A tryptophan sat on a loop of the target, its broad aromatic side chain lying among hydrophobic neighbors at the binding site. That target was a pyridoxamine 5'-phosphate oxidase N-terminal domain-containing protein from Mycobacteriales, and its partner was a 67-residue minibinder. Nothing was measured at the bench: every structure was predicted, and every outcome was a calculated judgment of the interface.

The target sequence: MPLSVSEREQFLSEPHIAALSVSAGESRGPLTVPIWYQYAAGGDLWVLTGAGSEKARLIEAAGRFTMMVERVDPTVRYVSVEGAVARTVPGTDAQLREITERYLAPEKVDAYLDFARAELGEQVAIYLRPEHWRSADMGAA

The starting binder: MRDLSPEDREVLEFMVRIFREQAKDLPPEEKEILLPDFFESFGQLFMVYRGVPLGFTKQEFRDLALS

This is the structural model for those sequences.
């Protein structure tokens, strides 16, 4: 069964590991990689990634990308959302903490932040405006 | 190379093997673009599933992966 508007937005608001997909031109299939994201119902979705990363470069060139999330318990469900890049801005330390706290247990957050600040380089926040949705709940596996 | 724990070295060698296989047909400039992206993505997943950050630096990974 397709999800309602409320259901798909609620599911996307939960901290699933997403598949990000972006066009890599006519001679290549899309780049598809796992990523953390932030989303609140009614708003734009955003990701943090390296300022010079392949993701960031391809997203800038394409001007749009897709995010898909899924679960298999308690029911099999996915939500996919595609849209235009709303903006790309420098990532902030507050955003790094926010997205880290979304995905990690509290006692693990500081260790990851130390690692990310030391090793991952300059980050950008890339915002996606949700435009086209696909979703289904297929019941218990 | 810094003296890594056996556990960290095993992870490092695993990452290097996967990266080299994924990048083997890429020209050097594309390997340079892919490498930080790969390190970032792997580091985030590793933290989620193993509960600790990677035990080596991006430079240590780069030195082996592009050698």
């Amino acid at each position: 069964m397709p999800l309602s508007v409320s259901e798909r937005e609620q599911f996307l608001s939960e901290p699933h590991i997403a598949a990000l997909s972006v066009s890599a031109g006519e001679s290549r299939g899309p780049l598809t990689v796992p990523i953390w994201y932030q989303y609140a119902a009614g708003g734009d979705l955003w990701v943090l990634t390296g300022a010079g990363s392949e993701k960031a470069r391809l997203i800038e060139a394409a001007g749009r990308f897709t995010m898909m999330v899924e679960r298999v318990d308690p029911t099999v469900r996915y939500v996919s959302v595609e849209g235009a890049v709303a903006r790309t801005v420098p990532g902030t330390d507050a955003q790094l903490r926010e997205i880290t706290e979304r995905y990690l247990a509290p006692e693990k957050v500081d260790a990851y932040l130390d690692f990310a600040r030391a090793e991952l380089g300059e980050q950008v926040a890339i915002y996606l405006r949700p435009e086209h949705w696909r979703s289904a709940d297929m019941g218990a596996a | 190379m810094r003296d890594l724990s056996p556990e960290d070295r095993e992870v490092l060698e695993f990452m290097v093997r996967i990266f080299r296989e994924q990048a083997k047909d890429l020209p050097p400039e594309e390997k340079e673009i892919l490498l930080p992206d790969f390190f970032e993505s792997f580091g985030q997943l590793f933290m989620v599933y193993r509960g600790v950050p990677l035990g080596f630096t991006k430079q240590e990974f780069r030195d082996l992966a592009l050698s």

The binder's second helix made most of the contacts, meeting the target's Lys55 toward one end and its Trp36 farther along. The following loop reached the target's Phe115 and Glu119. Each round was built on the best design so far, the incumbent, and compared with it.

## Round 1: Leu34, Leu54 and Lys58

With glycine in place of Leu34, lysine in place of Leu54 and glutamate in place of Lys58, the binder ranked lower, and the starting design stayed. No reliable pose emerged. Leu54 had rested on the target's Phe115, and Lys58 had hydrogen-bonded to its Glu119. Losing a hydrophobic contact, putting acid near acid or loosening the helix with glycine could each have contributed.

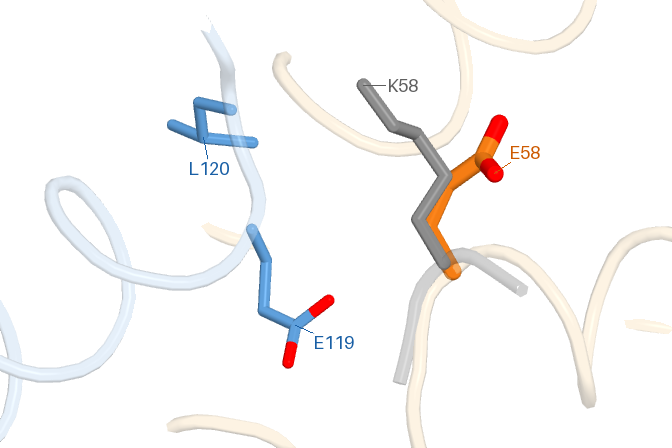
Glutamate in place of Lys58 near the target's Glu119 and Leu120, with the old side chain gray, the new one orange and target residues blue. Dashes in these pictures mark polar contacts in a single prediction; the text counts only contacts that most of the models share.

## Round 2: Met47

Alanine in place of Met47 was strongly favored by the calculation and became the incumbent. Methionine, on the second helix, had lain against the target's Leu104, Lys108 and Tyr112. Alanine kept Leu104 and Tyr112, while the binder's Gln44 gained a hydrogen bond to the backbone of the target's Trp36. Although the binder's Lys58 lost a hydrogen bond, the smaller side chain probably let the helix settle more snugly.

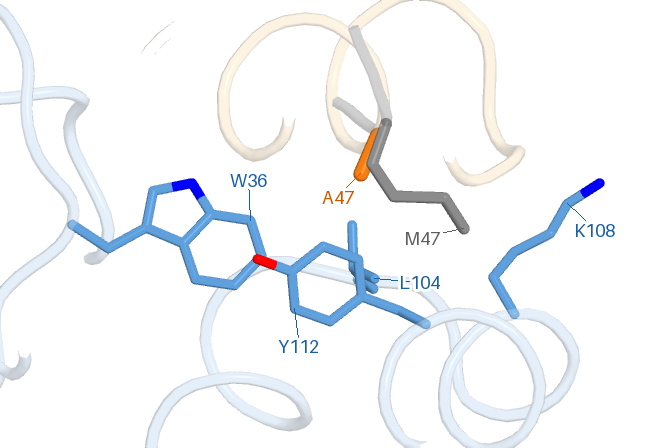
Alanine in place of Met47, with the target's Trp36, Leu104, Lys108 and Tyr112.

## Round 3: Phe39

Lysine in place of Phe39 ranked far lower and was dropped. The ring had nestled against the target's Phe115 and Leu120, whereas lysine formed a salt bridge with its Glu119. An ion pair, which must compete with water, was apparently poor compensation for that hydrophobic packing.

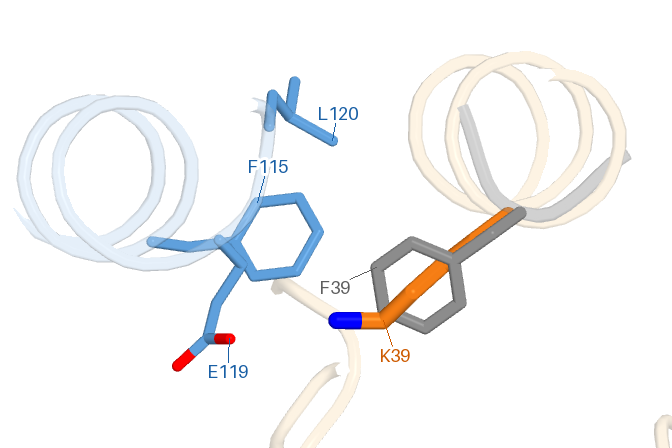
Lysine in place of Phe39, with the target's Phe115, Glu119 and Leu120.

## Round 4: Asp25

Glycine in place of Asp25 left the ranking about level, so the incumbent stood. Neither residue made lasting contact with the target, and this binder loop seemed to tolerate the lost charge and added flexibility.

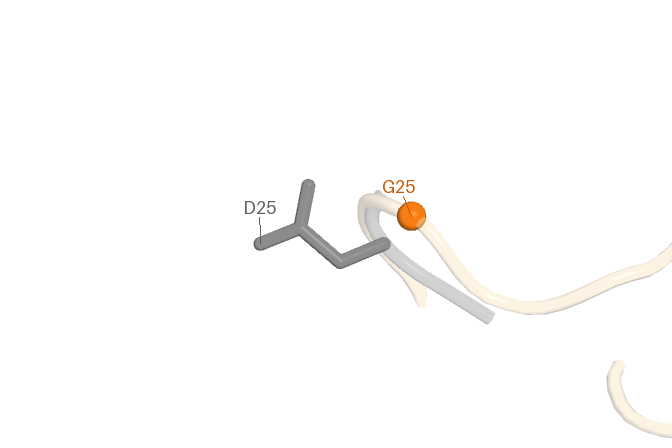
Glycine in place of Asp25, with no target residue near enough to draw.

## Round 5: Tyr49

Tryptophan in place of Tyr49 ranked much the same and was not kept. Tyrosine, on the second helix, had only grazed the target's Ile17, and the larger ring found no steady partner. A backbone hydrogen bond from the binder's Gly51 to the target's Lys108 also disappeared, at no evident cost.

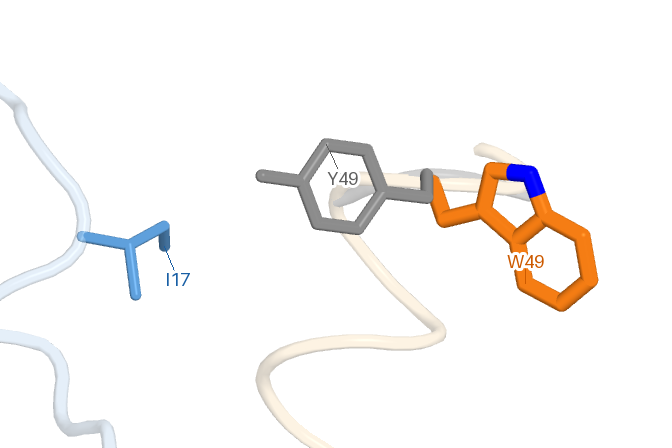
Tryptophan in place of Tyr49, with the target's Ile17.

## Round 6: Ile33, Gln44 and Val48

The calculation was indifferent to alanine in place of Ile33, methionine in place of Gln44 and alanine in place of Val48, and the incumbent remained. The alanines loosened contact with the target's Glu54 and Trp36, respectively. Methionine gave up glutamine's hydrogen bond but lay against the target's Ile35 and Trp36. New contacts elsewhere, including a salt bridge from the binder's Glu30 to the target's Arg28, may have balanced the losses.

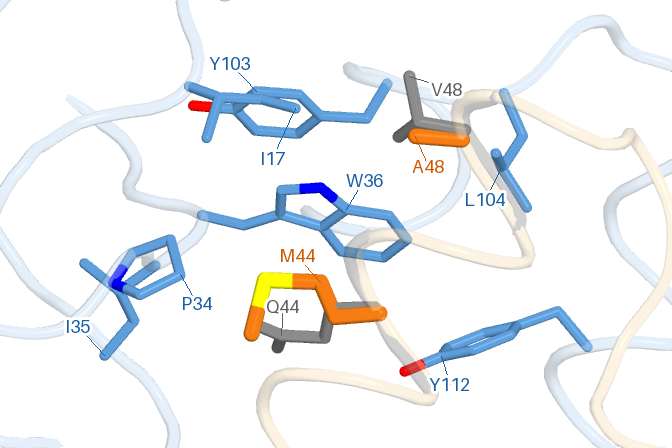
Methionine in place of Gln44 and alanine in place of Val48, with the target's Ile17, Pro34, Ile35, Trp36, Tyr103, Leu104 and Tyr112.

## Round 7: Phe39, Tyr49, Pro53 and Leu54

Isoleucine in place of Phe39, proline in place of Tyr49, valine in place of Pro53 and isoleucine in place of Leu54 were heavily disfavored and discarded. The binder could not be placed with confidence. Phe39, Pro53 and Leu54 had all touched the target's Phe115, so the replacements may have spoiled the fit around that ring. Proline could also have distorted the second helix.

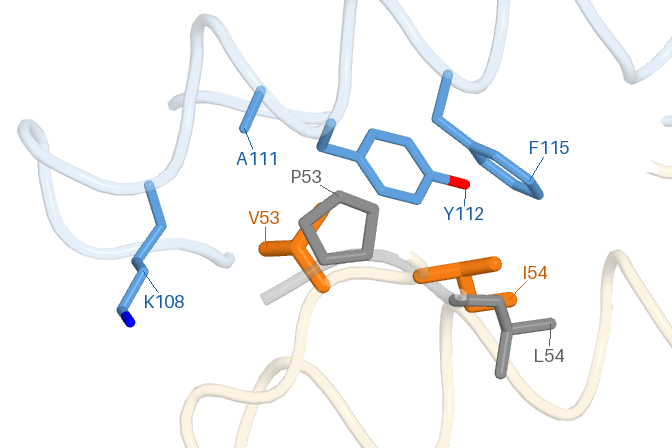
Valine in place of Pro53 and isoleucine in place of Leu54, with the target's Lys108, Ala111, Tyr112 and Phe115.

## Round 8: Glu40

With lysine in place of Glu40, the design ranked far lower and was set aside. From the second helix, glutamate had hydrogen-bonded to the target's Thr49, Gln123 and Gly50 backbone, and formed a salt bridge with its Lys55. Lysine kept none of this and merely brushed the target's Glu119 and Leu120. The pocket appeared to need a negatively charged hydrogen-bond acceptor, and lysine is a positively charged donor.

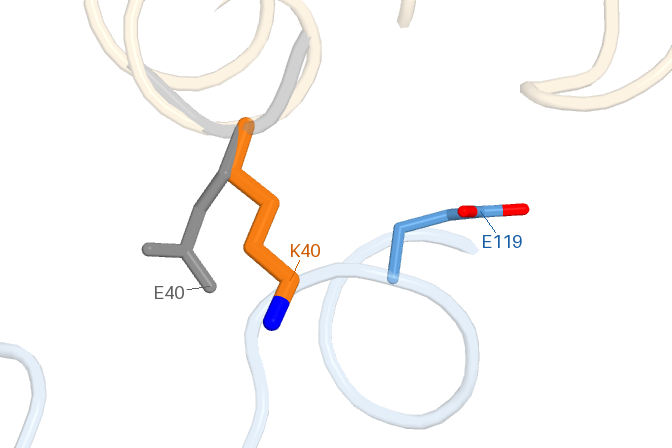
Lysine in place of Glu40 near the target's Glu119, with the old binder overlaid on the new pose.

## Round 9: Ser5, Asp25 and Gly43

Proline in place of Ser5, glycine in place of Asp25 and alanine in place of Gly43 ranked higher, and all were carried forward. Positions 5 and 25 lay in loops without steady target contact. Gly43 had skimmed the target's Tyr112, while alanine leaned on its Phe115, and the binder's Gln44 gained a backbone hydrogen bond to the target's Trp36. The new methyl group may have filled a gap and steadied the helix, though it was never tested alone.

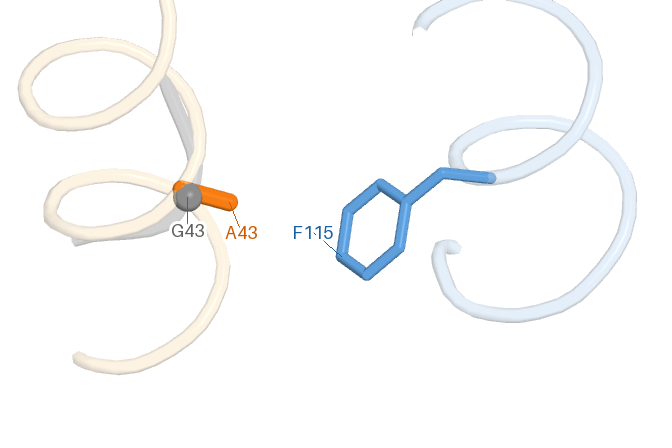
Alanine in place of Gly43, with the target's Phe115.

## Round 10: Ala43, Gln44, Leu45 and Val48

Tyrosine in place of Ala43, tryptophan in place of Gln44, isoleucine in place of Leu45 and tryptophan in place of Val48 ranked far below the incumbent, which stayed. No dependable complex was predicted. Ala43 had met the target's Phe115, Gln44 and Val48 its Trp36, and Leu45 its Ile17 and Pro34. So much aromatic bulk probably overcrowded this closely fitted helix face.

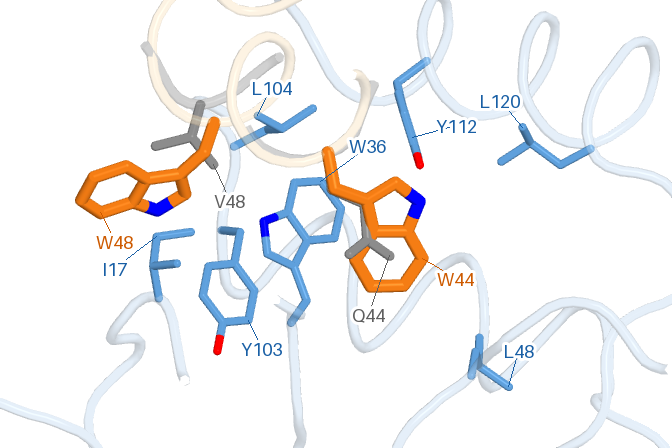
Tryptophan in place of both Gln44 and Val48, with the target's Ile17, Trp36, Leu48, Tyr103, Leu104, Tyr112 and Leu120.

## Round 11: Lys58

Leucine in place of Lys58 made no real difference to the ranking and was not adopted. This residue of the third helix hydrogen-bonded to the target's Glu119 through its own backbone, which leucine did equally well. The positive charge seemed dispensable.

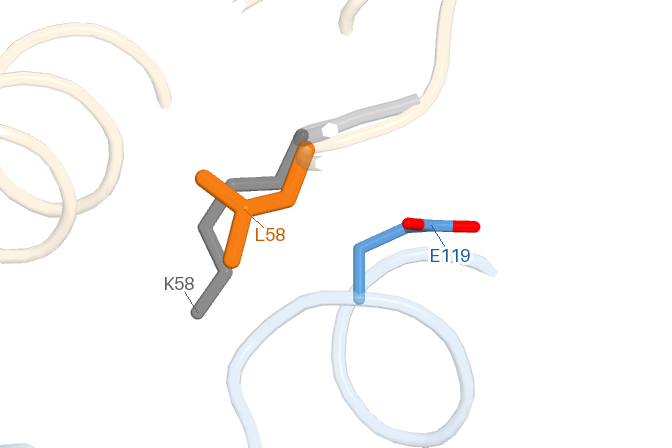
Leucine in place of Lys58, with the target's Glu119.

## Round 12: Leu34, Pro36, Tyr49 and Lys58

The calculation favored phenylalanine in place of Leu34, glycine in place of Pro36, alanine in place of Tyr49 and leucine in place of Lys58, making this the new incumbent. Leu58 preserved the backbone bond to the target's Glu119, and the other new residues, all in the second helix, had no steady target contact. The contacts did not explain the gain.

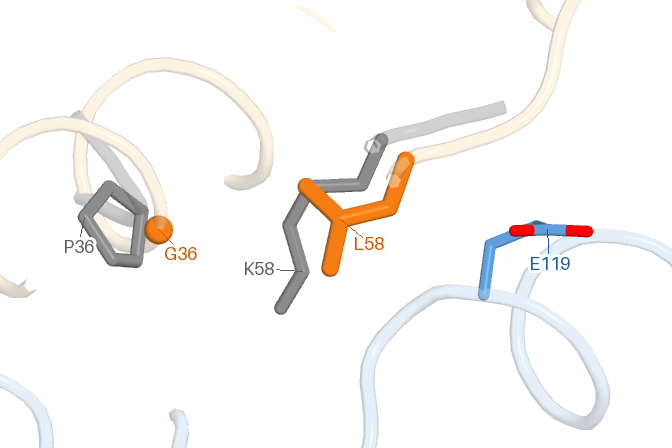
Leucine in place of Lys58 and glycine in place of Pro36, with the target's Glu119.

## Round 13: Glu40, Leu45 and Leu54

Lysine in place of Glu40, tyrosine in place of Leu45 and alanine in place of Leu54 were sharply disfavored and went no further. The pose became uncertain. The charge reversal, already damaging alone in round 8, may have been enough. Any added cost from altering Leu45, against the target's Ile17 and Pro34, or Leu54, against its Phe115, could not be separated out.

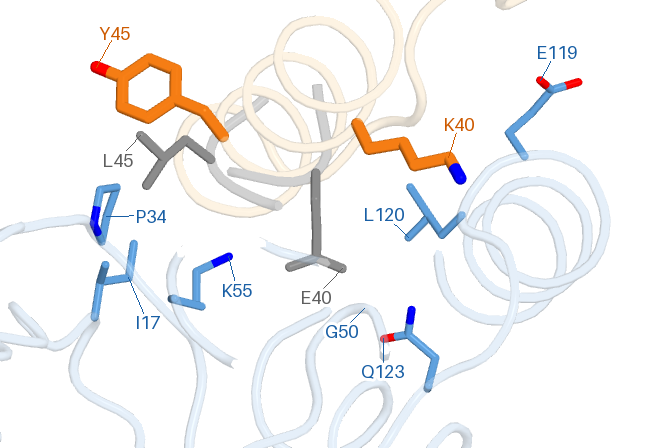
Lysine in place of Glu40 and tyrosine in place of Leu45, with the target's Ile17, Pro34, Gly50, Lys55, Glu119, Leu120 and Gln123.

## Round 14: Val11

Threonine in place of Val11 ranked about even, and valine was retained. The two are similar in shape, and neither engaged the target from this position on the first helix.

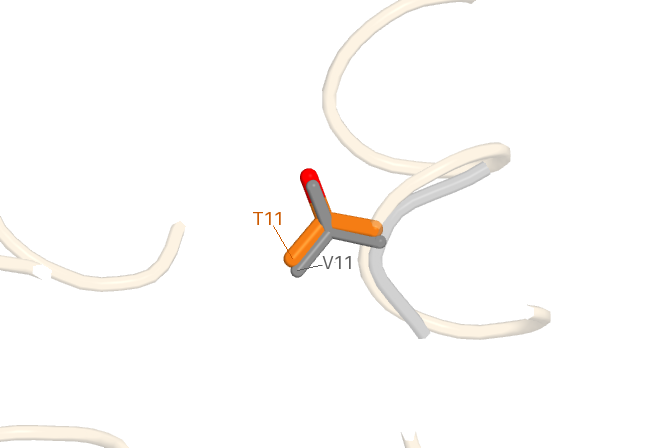
Threonine in place of Val11, with no target residue within drawing range.

## Round 15: Gly51

Tryptophan in place of Gly51 ranked much lower, leaving the incumbent unchanged. The loop glycine had lightly touched the target's Lys108, and tryptophan pressed against it. Meanwhile, the binder's Asp37 lost its salt bridge and hydrogen bond to the target's Lys55. The ring may have nudged the binder out of position, trading distant polar bonds for local contact.

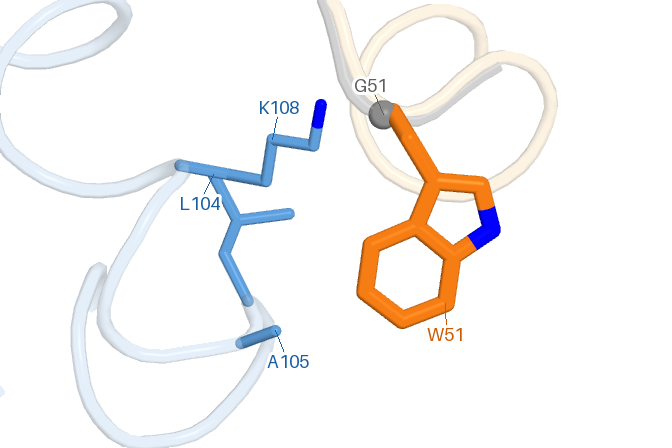
Tryptophan in place of Gly51, with the target's Leu104, Ala105 and Lys108.

## Round 16: Ile33, Asp37, Gly51 and Leu54

Threonine in place of both Ile33 and Asp37, tyrosine in place of Gly51 and isoleucine in place of Leu54 were strongly disfavored and not kept. The prediction settled on no trustworthy arrangement. Ile33 had rested on the target's Glu54, and Asp37 had paired with its Lys55, a salt bridge that threonine cannot make. A ring at binder position 51 echoed round 15, but no single replacement could be blamed.

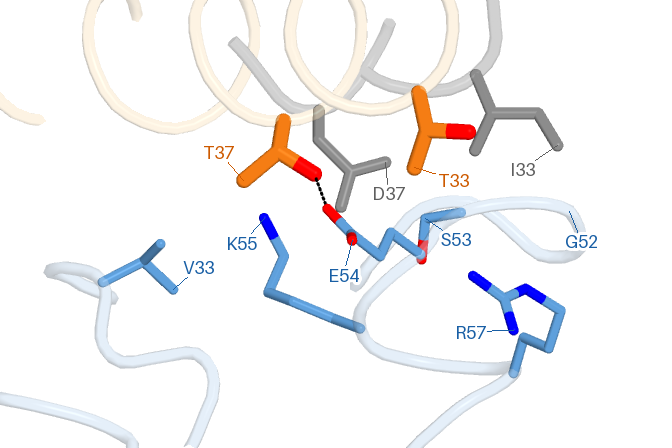
Threonine in place of both Asp37 and Ile33, with the target's Val33, Gly52, Ser53, Glu54, Lys55 and Arg57.

## The resulting design

The best design came from round 12 and carried the replacements of rounds 2, 9 and 12. It ranked far higher than the start, with a confidently predicted interface.

Its sequence: MRDLPPEDREVLEFMVRIFREQAKGLPPEEKEIFLGDFFESFAQLFAVARGVPLGFTLQEFRDLALS

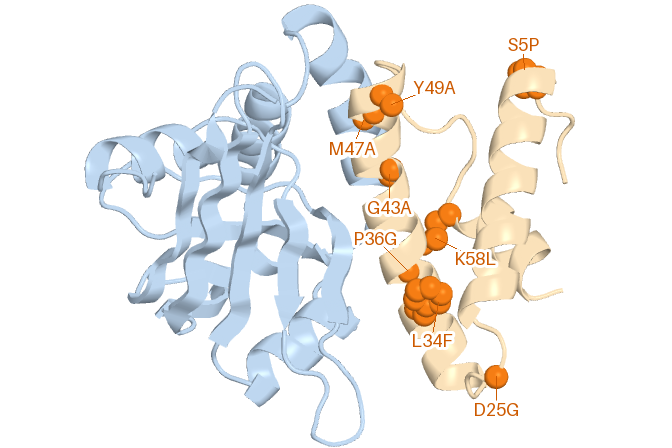
The whole final complex, with the target pale blue, the binder pale orange and the side chains that differ from the start as orange spheres.

The predictions favored a binder that met the target's Lys55 with acidic side chains: Glu40, which also bonded to the target's Thr49, Gly50 and Gln123, and probably Asp37. They favored hydrophobic cover for the target's Phe115, supplied by Phe39 together with Ala43, Pro53 and Leu54. Small residues suited the tight spots, notably alanine at position 47, against the target's Leu104 and Tyr112, and glycine at 51.

The binder's Gln44, Leu45 and Val48 covered the target's Trp36, Ile17 and Pro34, with some apparent freedom at 44 and 48, while position 58 contributed through its backbone. The calculations argued against lysine at binder positions 39 or 40, a large ring at 51, and crowding several aromatics onto the helix face that met the target's tryptophan.